Researcher: An arginine flanked in sequence by two tryptophans marks this site on a group II intron maturase-specific domain-containing protein from Actinomycetes. The binder is an antibody Fv.

The target is: MSFQPAISKEALNKISREVRSWRLHQRIGSTFAQLAKAINPIVDGWMRYYGAFYRTALHPLLERINSYLMRWIRKKYRRLRTFKKALRAYQSAVRAYPAMFRHWRWTPHTWRTG

The starting design is: VH: EVQLVESGGGLIQPGGSLRLSCAASGLTISNYYMSWVRQAPGKGLEWVSVIRDSSMIYYADSVKGRFTISRDNSKNTLYLQMNSLRAEDTAVYYCARLNYGLDSWGQGTLVTVSS VL: DIQMTQSPSSLSASVGDRVTITCQASQDIYNALNWYQQKPGKAPKLLIYDASYLHTGVPSRFSGSGSGTDFTFTISSLQPEDIATYYCQQMLKLPWTFGQGTRLEIK

A model of the two together, with the target as the first chain:
């Protein structure tokens, strides 16, 4: 029998720093699908390693990724710079492709930074 | 242990209505996409509907406008209201939880639409 | 909609045989493909998610591979209890779509 390791504060901080280091919001030359292709292998690894026991502990970090995606939309598309317009575009992408970003299967929420 | 138990199937005439229920235990349904999938006798699997929350509800084209997915979080129960039933809606209806894939399924409930 | 085509539609094999089923998507679905087993009268059971990862409790004789549009499901040494219909399913884009199924029988 093996147990999943407890997700430590240090591990959560490391994931947080990794997400921040991606600078997703600045990658306006990429498509949404290209951003997903770049991060999905890493995020899938986190979901597999921590998800058996610590899915809800991982959610805030996954939702932080979504917040960067919202900032990316607002920065890339002038027409979508307001929060409401960007949120509608984001939600439309989630509706069309509910697993384009692999973690959307668990939480597509961007939060609550309105 | 996760369990999903469907109920509410039966024999109904075309044009009739039925409400299916899926009672969940061992999971909180509001934390997951929850889906209905159906299987006509002797046929393959067909996705019907999915809900994540009230703003994220989706339907297959074949049932759009006739079926309504909903949930009651206080009862931890998923629902499928089926209206204007047709013969081609005859199937076993499964509810399923999305985790990495559809990794928990109920036993299914049979809906037969026949005159 | 993304079409999923399985091959073969049915097959017979002996206990101990290596069994291979393929699934083709009509467009790139990356690794967003799952495999399910369904025994007669029972609900489907998830075997493999994300093309190649075994779901918890699934025997190691089951495996999957592929990405993009072409995917393979393998049973390395067929057991009597593996009599079932097997389905692939893409999960990238709604509507989620299943292959037509592959019915596996023992000779």

Modeller: That arginine is R105, on a largely helical surface that also presents R48, R55, R95 and R102. Target residues carry no prefix, while H: and L: mark the antibody's heavy and light chains, each numbered sequentially. All the structures and outcomes we discuss are computed, and none is measured.

Researcher: In CDR-L2, L:D50 forms salt bridges with R102 and R105 but lies near the like charge of D44. In which direction does D to L at position L:50 push predicted binding?

Modeller: Steeply downward. The variant has no reliable docked arrangement, so I can't describe new contacts. Leucine cannot pair with either arginine, which probably outweighs any relief from the repulsion with D44.

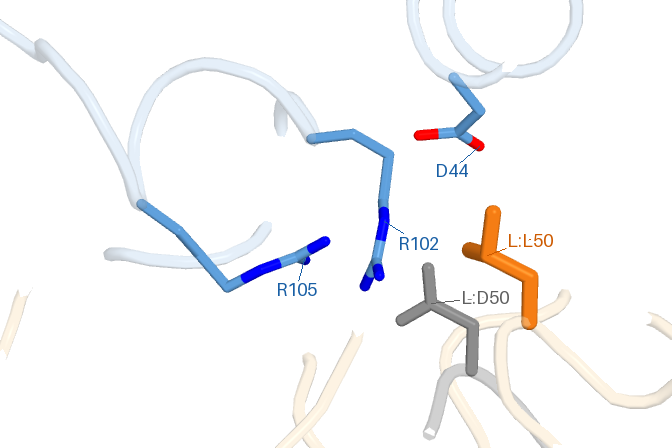
D to L at position L:50 near D44, R102 and R105, with the old side chain gray, the new one orange and target residues blue. These views use one predicted model apiece and draw its polar contacts as dashes; the description keeps to bonds found in a majority of the models.

Researcher: H:L98 in CDR-H3 rests against R105. True or false: L to I at position H:98 strengthens modelled binding.

Modeller: False; it gets much weaker, and again the complex cannot be placed with confidence. Isoleucine is just as hydrophobic but branches closer to the backbone, so shape may matter here.

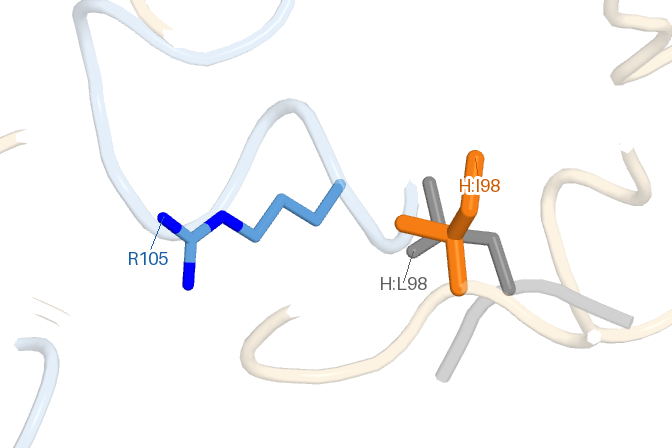
L to I at position H:98, beside R105.

Researcher: L:A32 in CDR-L1 only grazes R102, and L:S52 in CDR-L2 has no consistent target contact. Do A to L at position L:32 and S to D at position L:52 together push predicted affinity up or down?

Modeller: Up, and this variant becomes the working design. L:L32 packs against A99 and R102, while L:D52 still has no lasting partner. H:Y100 gains contacts with R48 and R105, and L:D50 bridges to R48, though H:N99 loses a backbone hydrogen bond to W106. Leucine may fill a gap and aspartate may suit the positive surface, but their contributions cannot be separated.

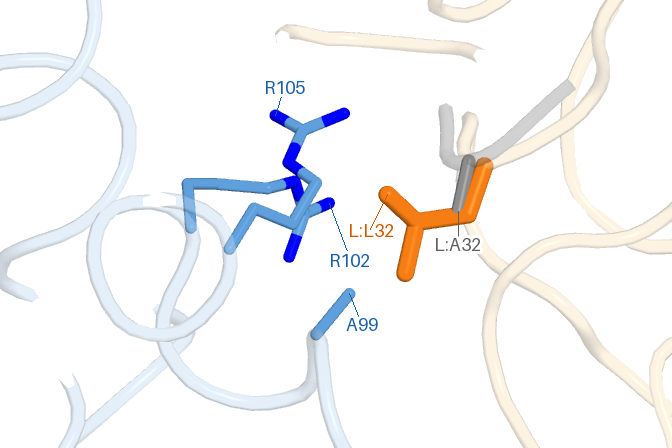
A to L at position L:32, with A99, R102 and R105.

Researcher: H:S55 in CDR-H2 makes no persistent contact with the target. What happens to computed binding with S to V at position H:55?

Modeller: It improves, so valine is carried forward. It only brushes Q91, but neighbouring H:M56 now packs against that residue. The branched side chain may help settle the loop against the helix.

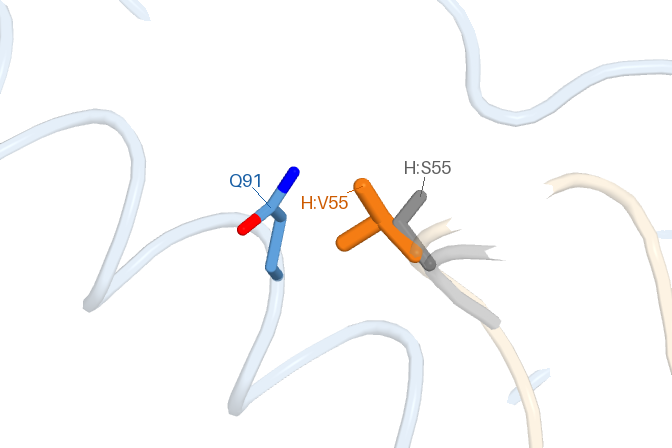
S to V at position H:55, near Q91.

Researcher: L:Y30 in CDR-L1 just reaches R102. Say whether Y to R at position L:30 is expected to hurt or help binding.

Modeller: It hurts badly in the prediction, so tyrosine stays. The arginine makes only a glancing contact with M100, although L:D50 picks up a salt bridge with R102. A positive charge so near R102 is probably unwelcome.

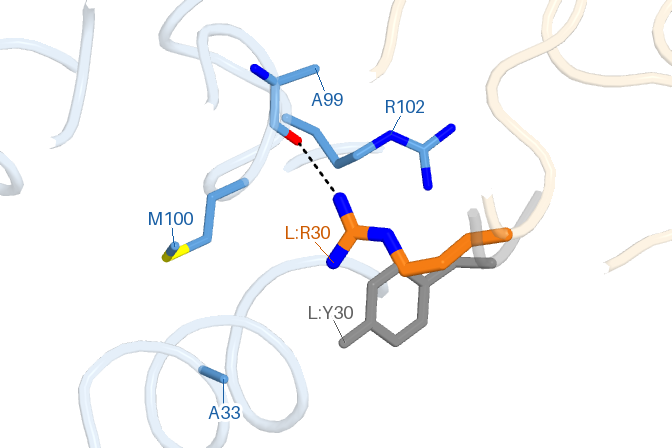
Y to R at position L:30, with A99, M100 and R102.

Researcher: From that same tyrosine, lightly touching R102, categorise Y to E at position L:30: predicted to enhance affinity, reduce it or leave it alone?

Modeller: Affinity-enhancing in the model, and it joins the working design. L:E30 forms a salt bridge with R102, and L:Y49 now leans on R48. The gain likely comes from giving R102 a direct polar partner.

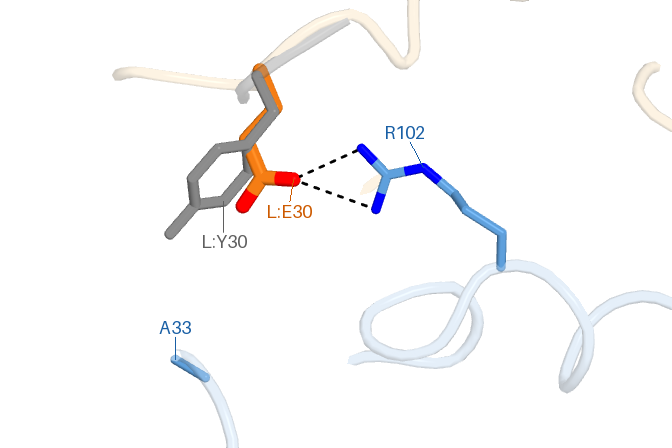
Y to E at position L:30, with R102.

Researcher: H:N99 in CDR-H3 hydrogen-bonds to R55 and W106, and also packs against W106. Which way does N to D at position H:99 move predicted binding?

Modeller: Nowhere much, so we keep asparagine. Aspartate makes a salt bridge with R55 and retains a hydrogen bond to W106. L:D50 pairs with R48, while L:Y49 loses its packing there. The cost of stripping water from a charge may cancel the benefit of the R55 bridge.

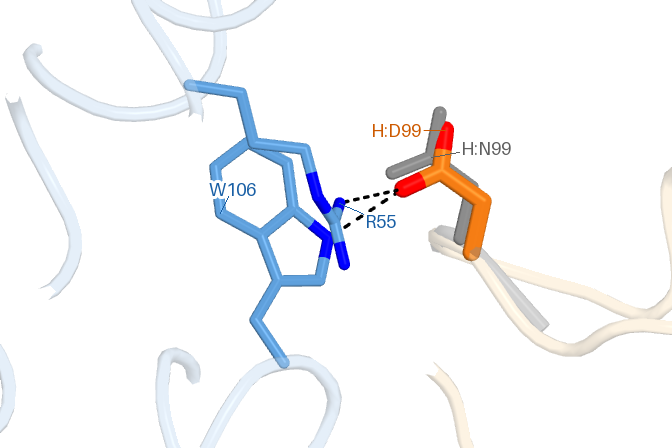
N to D at position H:99, with R55 and W106.

Researcher: L:E30 has its salt bridge to R102. True or false: E to Q at position L:30 strengthens computed binding.

Modeller: False; it is essentially unchanged, and glutamate remains. Glutamine hydrogen-bonds to R102, though the packing of H:Y100 on R105 and L:Y49 on R48 drops away. It seems a neutral hydrogen-bond acceptor serves R102 about as well as a negative charge.

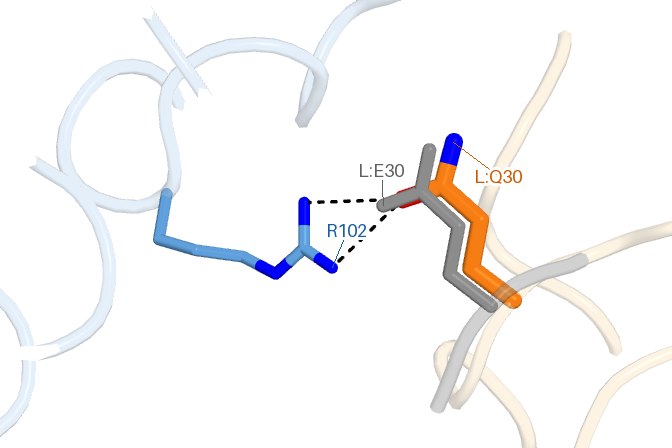
E to Q at position L:30, with R102.

Researcher: The framework residue L:Y49 lies against R48. I'd welcome your opinion on whether Y to F at position L:49 sends modelled affinity up or down.

Modeller: Neither, it seems, and the working design stands. Phenylalanine scarcely meets R48, which forms a salt bridge with L:D50 instead. The tyrosine hydroxyl appears to contribute little.

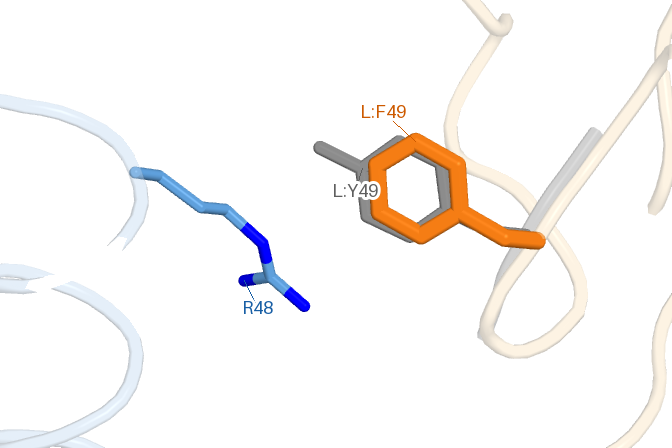
Y to F at position L:49, beside R48.

Researcher: H:I57 in CDR-H2 has no regular partner on the target. What does the prediction say if we go with I to A at position H:57?

Modeller: Binding is expected to stay roughly level, so isoleucine is retained. Alanine makes no steady contact either. H:R52 gains packing with H109 and L:L94 a backbone hydrogen bond with A96, while H:M56 leaves V94. These shifts may simply balance.

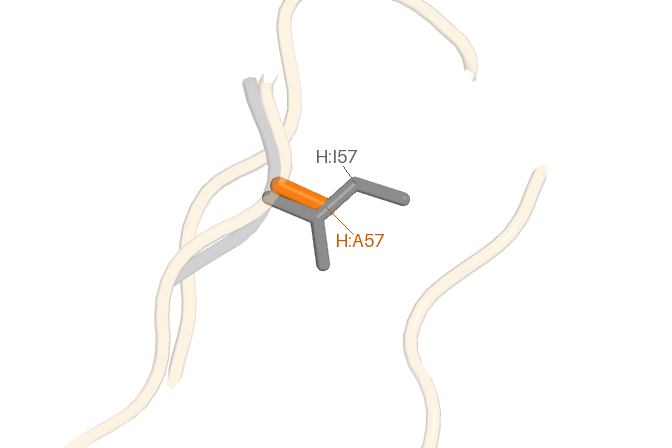
I to A at position H:57, with no target residue close enough to draw.

Researcher: L:M91 in CDR-L3 skims A99. Does M to R at position L:91 hurt or help predicted binding?

Modeller: It hurts greatly, and methionine stays. The new arginine presses against R105, placing like charges together. H:L98 loses its packing on R105, and H:Y100 its backbone hydrogen bond to it. New contacts appear with W104, H109 and R48, but they apparently cannot make up for disturbing R105.

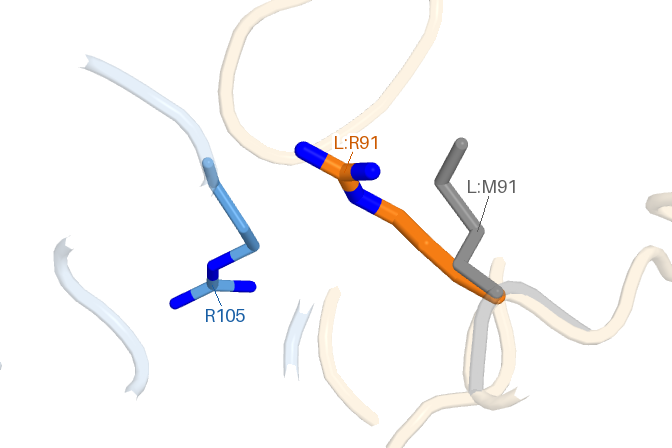
M to R at position L:91, beside R105.

Researcher: In the working design, L:D50 bridges to R105 and still sits near D44. How would you categorise the predicted effect of D to Q at position L:50?

Modeller: Affinity-reducing, so aspartate is kept. Glutamine hydrogen-bonds to both D44 and R105, but the salt bridge is gone and H:Y100 no longer packs against R105. Together with the leucine variant, this suggests that negative charge is worth having here even beside D44.

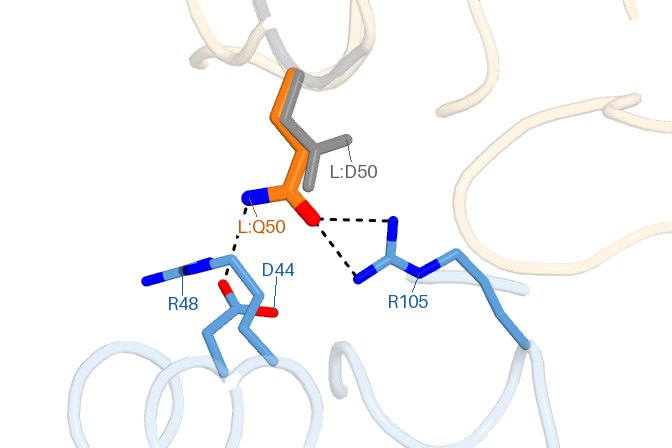
D to Q at position L:50, with D44, R48 and R105.

Researcher: H:Y33 in CDR-H1 lies against R105 and P108. In which direction does Y to N at position H:33 push computed binding?

Modeller: Downward, so we stay with tyrosine. Asparagine hydrogen-bonds to the backbone of R105, and L:D50 bridges to R48, but the ring's packing disappears, as does that of H:Y100 on R105. A small polar group is probably a poor substitute for a broad aromatic face.

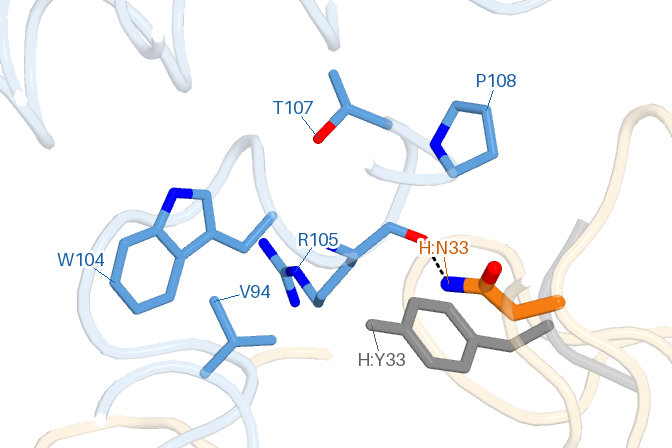
Y to N at position H:33, with W104, R105 and P108.

Researcher: H:Y58 in CDR-H2 packs against R95. True or false: Y to S at position H:58 strengthens predicted binding.

Modeller: True, and serine enters the working design. It hardly reaches R95, but the backbone of H:V55 now hydrogen-bonds to that arginine, and L:L94 forms a backbone-to-backbone hydrogen bond with A96. H:M56 gives up its packing on P108. Removing the ring may let the loops sit closer to the helix.

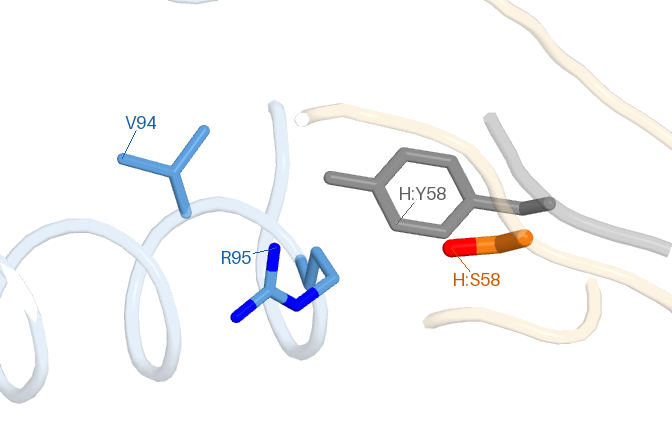
Y to S at position H:58, with V94 and R95.

Researcher: L:Y53 in CDR-L2 both hydrogen-bonds to R48 and packs against it. Would Y to R at position L:53 push expected affinity up or down?

Modeller: Neither, by the prediction, so tyrosine remains. Arginine still packs against R48, but loses the hydrogen bond and brings a like charge close. The contacts don't explain why this costs so little.

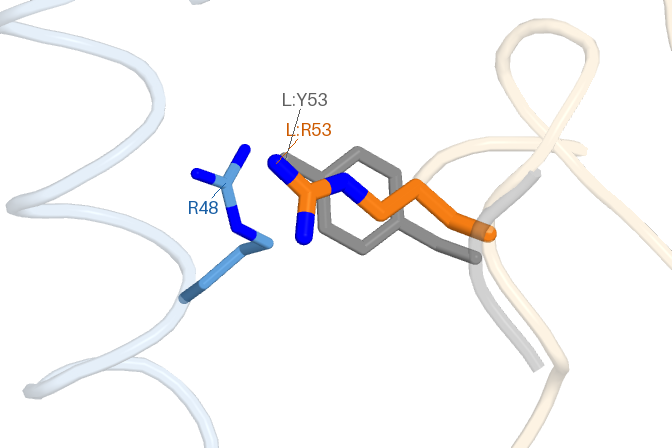
Y to R at position L:53, beside R48.

Researcher: Which design comes out best overall?

Modeller: The one carrying L:E30, L:L32, L:D52, H:V55 and H:S58. It is predicted to bind far better than the start, with a confidently modelled interface.

Its sequence is: VH: EVQLVESGGGLIQPGGSLRLSCAASGLTISNYYMSWVRQAPGKGLEWVSVIRDSVMISYADSVKGRFTISRDNSKNTLYLQMNSLRAEDTAVYYCARLNYGLDSWGQGTLVTVSS VL: DIQMTQSPSSLSASVGDRVTITCQASQDIENLLNWYQQKPGKAPKLLIYDADYLHTGVPSRFSGSGSGTDFTFTISSLQPEDIATYYCQQMLKLPWTFGQGTRLEIK

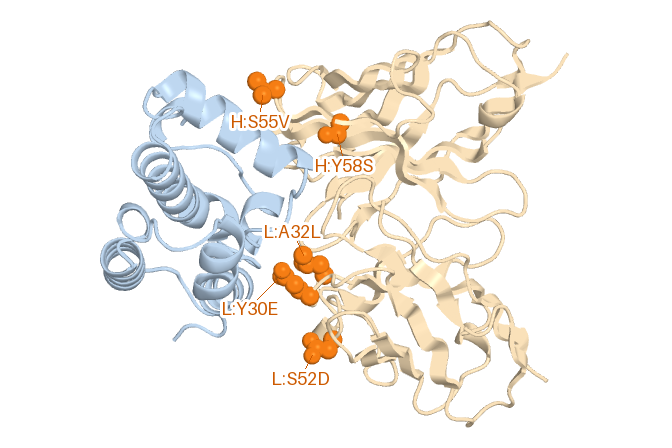
The whole final complex, with the target pale blue, the binder pale orange and side chains that differ from the start as orange spheres.

Researcher: So what does this target want from a binder?

Modeller: The predictions favor enclosing R105, with leucine at H:98, a tyrosine ring at H:33 and a negative charge at L:50. H:Y100 also packs there and reaches M47, R48 and W106, though no variant tests it. R55 and W106 accept asparagine or aspartate at H:99.

For R102, they favor glutamate or glutamine at L:30. Leucine at L:32 packs alongside, though its gain comes only in combination with L:D52. Near Q91 and R95, they favor valine at H:55 and a small serine at H:58, while CDR-L3 covers Y97 and P98.

They argue against arginine at L:30 or L:91, though it is tolerated at L:53. They also disfavor losing the charge at L:50, trading the H:33 ring for asparagine, or reshaping H:L98 even as subtly as to isoleucine.